Q: What surface does the nanobody cover on this target, a LexA family protein from Streptomyces?

A: It covers parts of two helices and an adjoining loop, where hydrophobic side chains lie among glycines and glutamates. Nothing here is measured: every structure and outcome is a prediction.

Q: Here is the target: MVRSKHDYLTANQQQLLRGIRQWIAEHGEAPTVKELTECGPLNSQSSVHYQLRELEAKGAIVRERYTARGIRLR

And the starting nanobody, numbered sequentially rather than by an antibody scheme: QVQLVESGGGLVQAGGSLRLSCAASRRISSLHSMAWFRQAPGKEREFVAKIMIAMAYTTYGDSVKGRFTISRDKGKNTVYLQMDSLKPEDTAVYYCAAREKPSHGTGPEYFDYWGQGTQVTVSS

Backbone model:
Amino acid sequence: MVRSKHDYLTANQQQLLRGIRQWIAEHGEAPTVKELTECGPLNSQSSVHYQLRELEAKGAIVRERYTARGIRLR
Amino acid sequence: QVQLVESGGGLVQAGGSLRLSCAASRRISSLHSMAWFRQAPGKEREFVAKIMIAMAYTTYGDSVKGRFTISRDKGKNTVYLQMDSLKPEDTAVYYCAAREKPSHGTGPEYFDYWGQGTQVTVSS
């Protein structure tokens, strides 16, 4: 089961991760949860929080606590 | 305050491909989203595809999913609609639309700016 670094992520999780990467490339800093909600496919902050938690649990990101722009890509 | 100009329409045989362009009068990074709609004679304007510009998130109408691809230009003023595996049912006037403020809506009422449209005709 080793076909790509991220094949263990759902399609939605891969899309969210790509969106985060694109945001950082264009803005030089991580997006906030509010920005992810406004600019991505998930339309509630609770859904975005859930998917970020899943990405972190799966090792795709790290989140600095108490920091609005604390998402870091692995 | 944003003008949108579509181009790339024309006549194409079923099974063929066509690429539409929508040029905006300012950088698309200042917009939240851009979309394509289409309207066949006697029918309501139908959502085709949307891109949320900042994260390049794309959404498609069910009838075009898997056949059409919306994308944005690295040059930052243009979005594209690549249309593959075209069918006679895809015949319509295609409109580009844009919105400045955040929204997840896909209905025409959610878009502030519209182009004049470009005709796509798919013959059997």

How do they meet?

A: The binder's CDR2 lies across the target's Q15, G19, W23, L36 and the C39 to P41 stretch. From CDR1 and CDR3, H32 and H104 hydrogen bond to the target's backbone, while framework R72 forms a salt bridge with the target's E26.

Q: All substitutions are in the binder. What does M55F+Y57D do in CDR2?

A: M55 rests against the target's G19, L36 and C39, and Y57 against its Q15, G40 and P41. The pair ranks worse than the starting design, with no reliable placement on the target. Added bulk at 55 or a charge at 57 could be responsible.

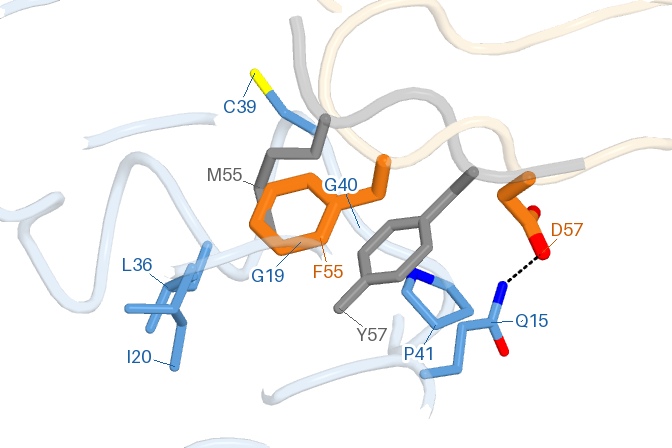
M55F+Y57D near the target's Q15, G19, L36, C39 and P41, with old side chains gray, new ones orange and target residues blue. These views use one predicted model apiece and draw its polar contacts as dashes; only those that persist from model to model count as bonds in the text.

Q: And Y57D+T58M?

A: Besides replacing the same tyrosine, this changes CDR2's T58, which only grazes the target's Q15. Predicted binding is weaker, and the pose is uncertain. Aspartate is common to both trials, which casts suspicion on it without isolating it.

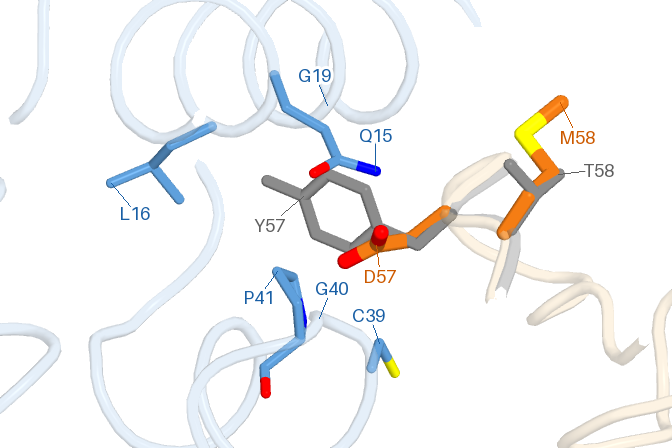
Y57D+T58M laid onto the starting design's pose, near the target's Q15, G40 and P41.

Q: What about H32N+Y57F?

A: H32 hydrogen bonds to the backbone of the target's E38, and Y57 covers its Q15, G40 and P41. The calculation favors this pair, which becomes the current lead. N32 and F57 keep those contacts. Elsewhere, framework K74 gains a salt bridge with the target's E26, and M52 loses touch with its G40. Shedding the hydroxyl may suit a largely nonpolar spot, but either substitution could account for the gain.

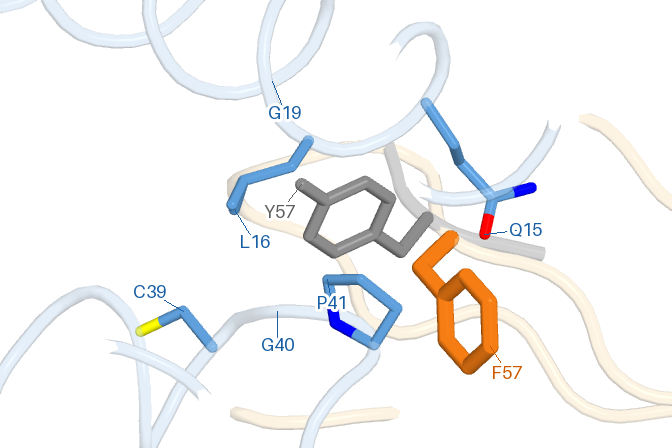
Y57F beside the target's Q15, G40 and P41.

Q: How does M52Q+A54L fare on that lead?

A: Both CDR2 residues touch the target's C39, and A54 also meets its W23. The variant ranks worse and has no dependable pose. Glutamine may be too polar here, or leucine too bulky.

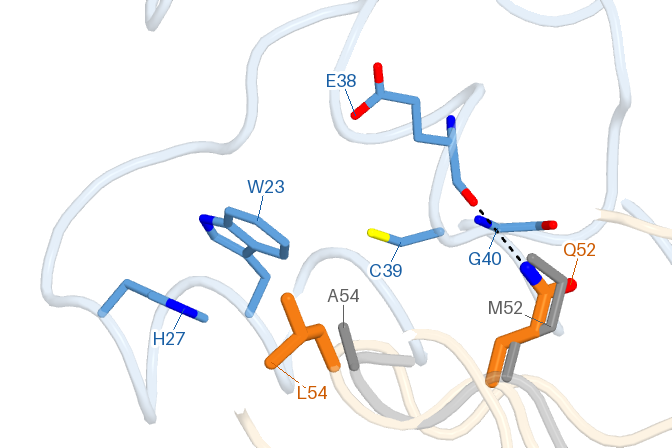
M52Q+A54L near the target's W23, C39 and G40.

Q: What happens with N32H+A54R?

A: N32 bonds to the target's E38 backbone, and A54 sits against its W23 and C39. The calculation disfavors the pair. H32 and R54 preserve those contacts, and M55 and H104 add some, but K74 loses its salt bridge. That loss may matter, though neither substitution can be singled out.

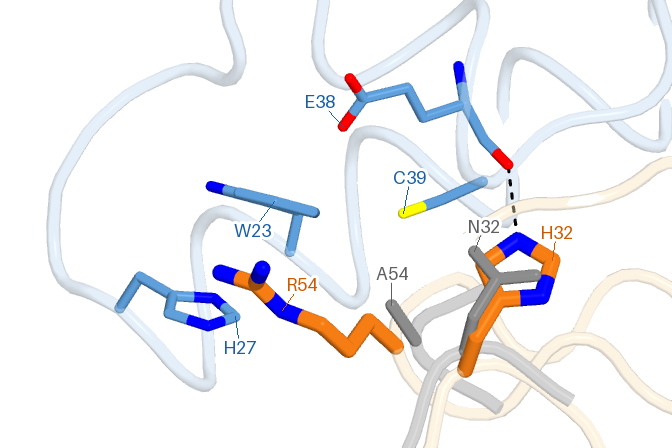
N32H+A54R near the target's W23, E38 and C39.

Q: And N32S alone?

A: This replaces the asparagine bonded to the target's E38 backbone. Predicted binding is weaker than for the current lead. S32 makes no consistent contact with the target, probably because serine is too short to reach.

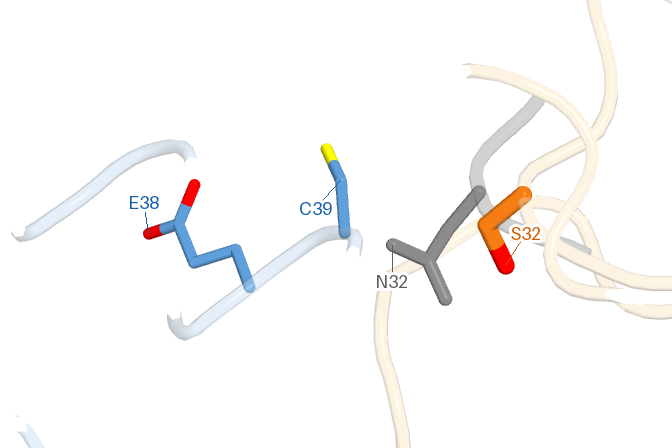
N32S beside the target's E38 and C39.

Q: What does M55Y do?

A: In the current lead, M55 nestles among the target's G19, W23, P31, L36 and C39. The variant ranks far worse, and the model cannot place it with confidence. A flexible methionine can plausibly follow this hydrophobic hollow where a rigid ring cannot.

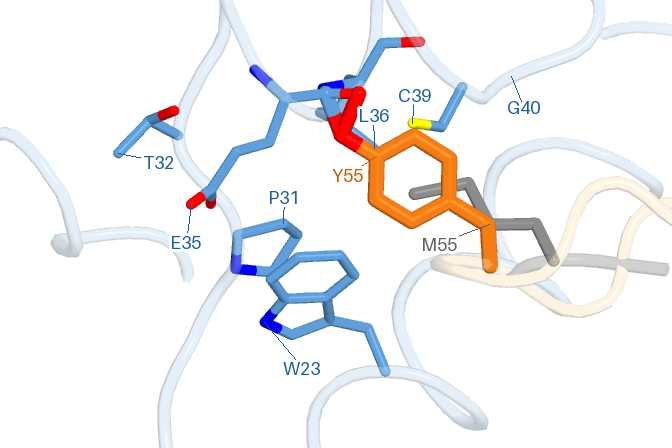
M55Y near the target's W23, P31, L36 and C39.

Q: What about M55F+F57Y?

A: M55 occupies that hollow, while F57 lies over the target's Q15, G40 and P41. Predicted binding is much weaker, with no trustworthy pose. This fits the idea that rings are unwelcome at 55, although the restored hydroxyl at 57 may contribute.

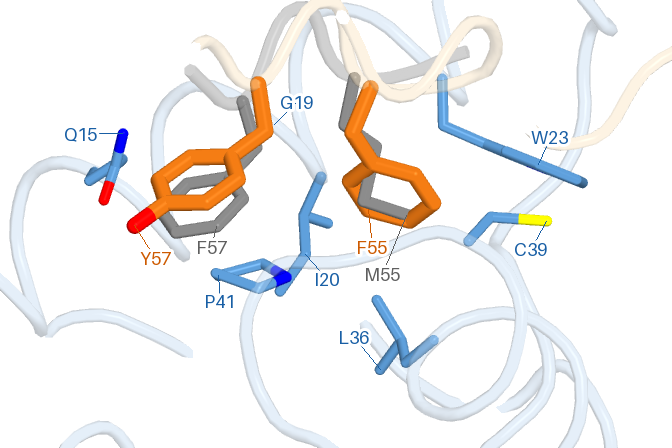
M55F+F57Y near the target's Q15, G19, W23, L36 and P41.

Q: In CDR3, how does H104R fare?

A: H104 hydrogen bonds to the backbone of the target's T37, G40 and L42, and touches its L42 and N43. Arginine is disfavored by the calculation, and the binder's placement becomes uncertain. The compact histidine ring probably matches the spacing of those backbone groups better than a long, charged chain does.

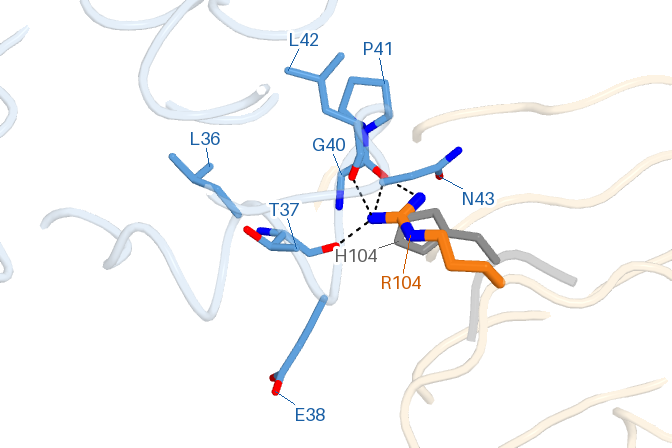
H104R beside the target's T37, G40, L42 and N43.

Q: And M52W in CDR2?

A: M52 touches only the target's C39. The variant ranks far better and becomes the current lead, carrying N32 and F57 with it. W52 spreads over the target's C39, G40 and P41 and hydrogen bonds to the G40 backbone. F57 now also reaches the target's L16, G19 and L36, while M55 leaves C39 and K74 loosens against E26 but keeps its salt bridge. Glycine leaves the backbone exposed, which likely suits a flat ring carrying a hydrogen bond donor.

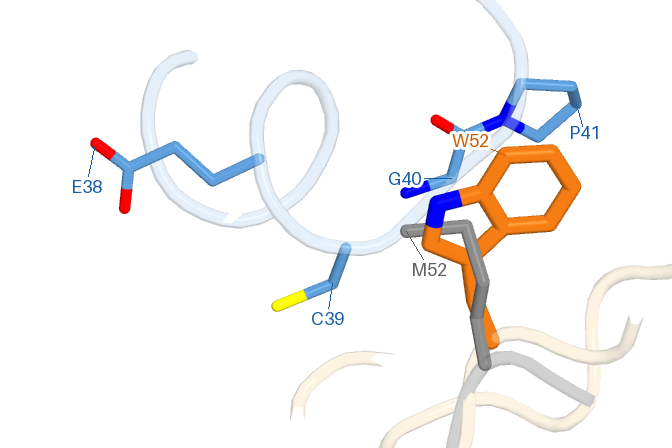
M52W beside the target's C39, G40 and P41.

Q: What does N32R do on this lead?

A: N32 still has its bond to the target's E38 backbone. With arginine, predicted binding is much weaker. Yet R32 keeps the bond, adds a salt bridge to E38 and presses against E38 and C39, while M55, F57 and H104 also gain contacts. The contacts do not explain this result.

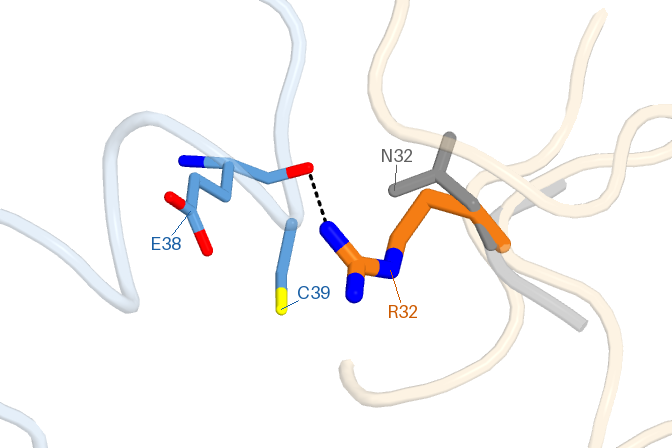
N32R beside the target's E38 and C39.

Q: What about F57Y by itself?

A: F57 now contacts the target's Q15, L16, G19, L36, G40 and P41. The calculation strongly disfavors tyrosine. Y57 gains a hydrogen bond to the backbone of the target's N12 but loses G19 and L36. Accommodating the hydroxyl may draw the ring away from the hydrophobic surface.

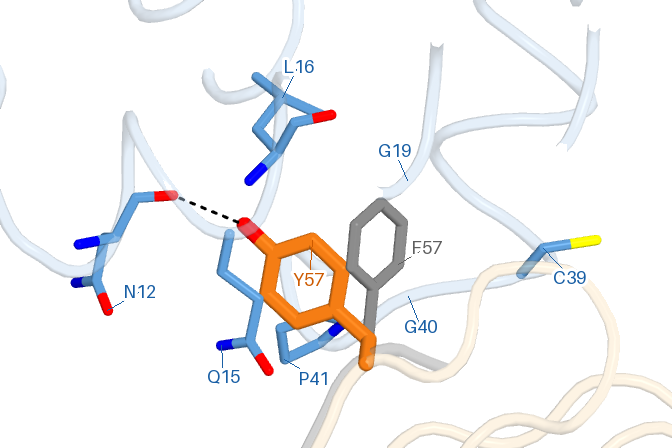
F57Y near the target's N12, Q15, L16, G19 and P41.

Q: How does A56S fare?

A: This CDR2 alanine just brushes the target's Q15 and Q22. The ranking is essentially unchanged, so the current lead keeps A56. Both S56 and the backbone of A54 hydrogen bond to the target's Q22. Such bonds at the rim may simply replace bonds to water.

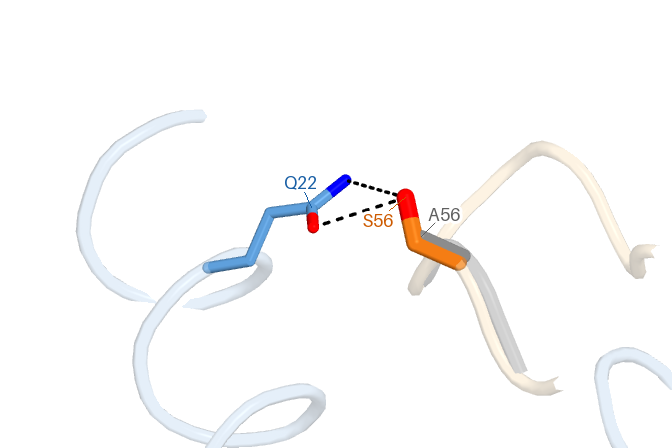
A56S beside the target's Q22.

Q: And F57N?

A: This removes the ring spanning the target's first helix, L36 and the loop. The variant ranks worse. N57 keeps the target's Q15, G40 and P41 and bonds to its C39 backbone, but loses L16, G19 and L36, and W52 loses its hydrogen bond. As with tyrosine, a new polar contact apparently fails to repay lost hydrophobic ones.

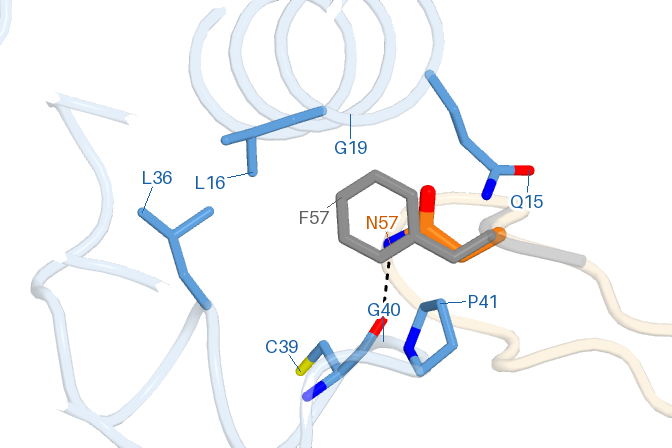
F57N near the target's Q15, L16, L36, C39 and G40.

Q: What happens with N32S+F57D?

A: N32 supplies the bond to the target's E38 backbone, and F57 the broad contact from Q15 to P41. Predicted binding is far weaker, and no convincing pose emerges. Serine was already disfavored alone on the earlier lead, and a charge against hydrophobic surface probably adds to the cost.

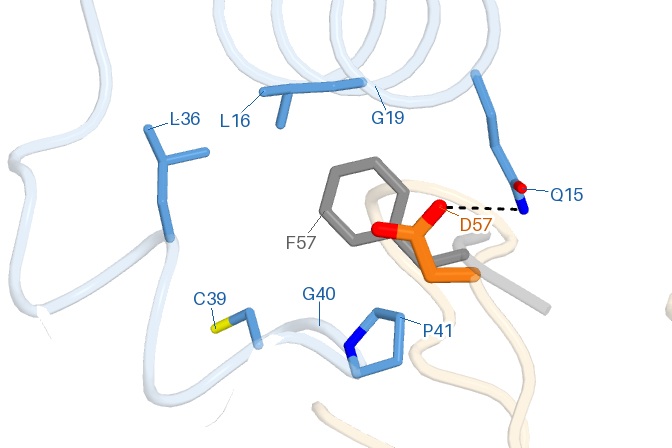
F57D near the target's Q15, L16, L36 and P41.

Q: What about W52S+F57L?

A: Both rings cover the target's G40 and P41, with W52 bonded to the G40 backbone and F57 extending to L16 and L36. The pair is strongly disfavored, leaving the pose unresolved. Smaller side chains likely cover too little of the patch, though their separate effects are unknown.

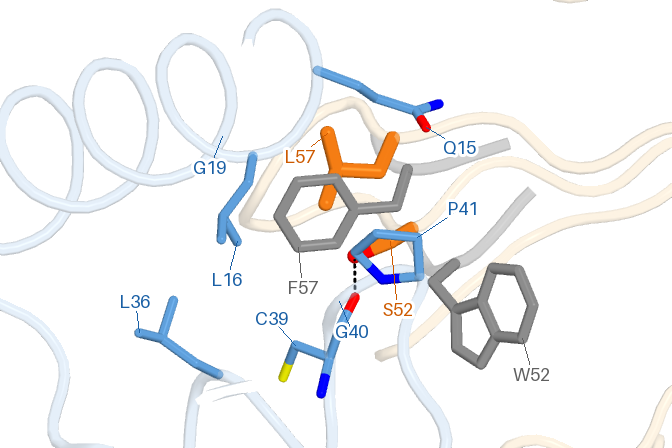
W52S+F57L near the target's L16, L36, C39, G40 and P41.

Q: Which design is best overall?

A: The one carrying H32N+M52W+Y57F. It ranks far better than the start, and its interface is predicted with confidence.

Its sequence: QVQLVESGGGLVQAGGSLRLSCAASRRISSLNSMAWFRQAPGKEREFVAKIWIAMAFTTYGDSVKGRFTISRDKGKNTVYLQMDSLKPEDTAVYYCAAREKPSHGTGPEYFDYWGQGTQVTVSS

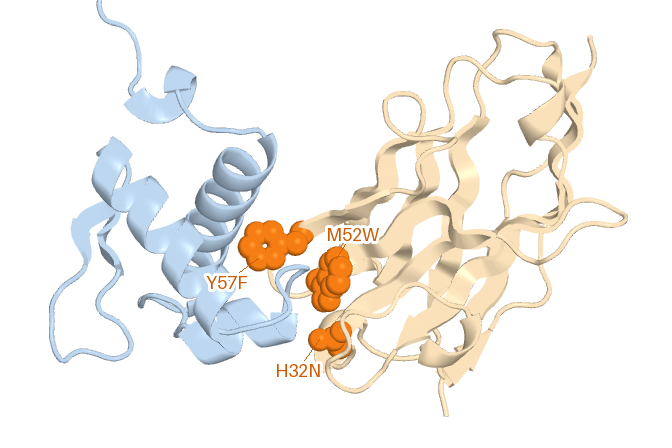
The whole final complex, with the target pale blue, the binder pale orange and the side chains at 32, 52 and 57 as orange spheres.

Q: So what does this target want from a binder?

A: The predictions favor a hydrophobic CDR2 core. Tryptophan at 52 covers the target's C39 to P41 and bonds to its backbone. Phenylalanine at 57 spans the target's L16, G19, L36 and P41, and flexible methionine at 55 fits among its W23, P31 and L36. Alanine remains at 54, although larger residues there appear only in pairs.

Around that core, the predictions favor asparagine at 32 and histidine at 104, both bonding to the target's backbone. T58 hydrogen bonds to the target's Q15, P102 touches its E38, and K74 pairs with its E26. Position 56 accepts alanine or serine.

The calculation argues against tyrosine and probably phenylalanine at 55, polar groups at 57, serine at 32, and arginine at 32 or 104. An added hydrogen bond or salt bridge does not by itself bring stronger predicted binding, particularly when it costs hydrophobic contact.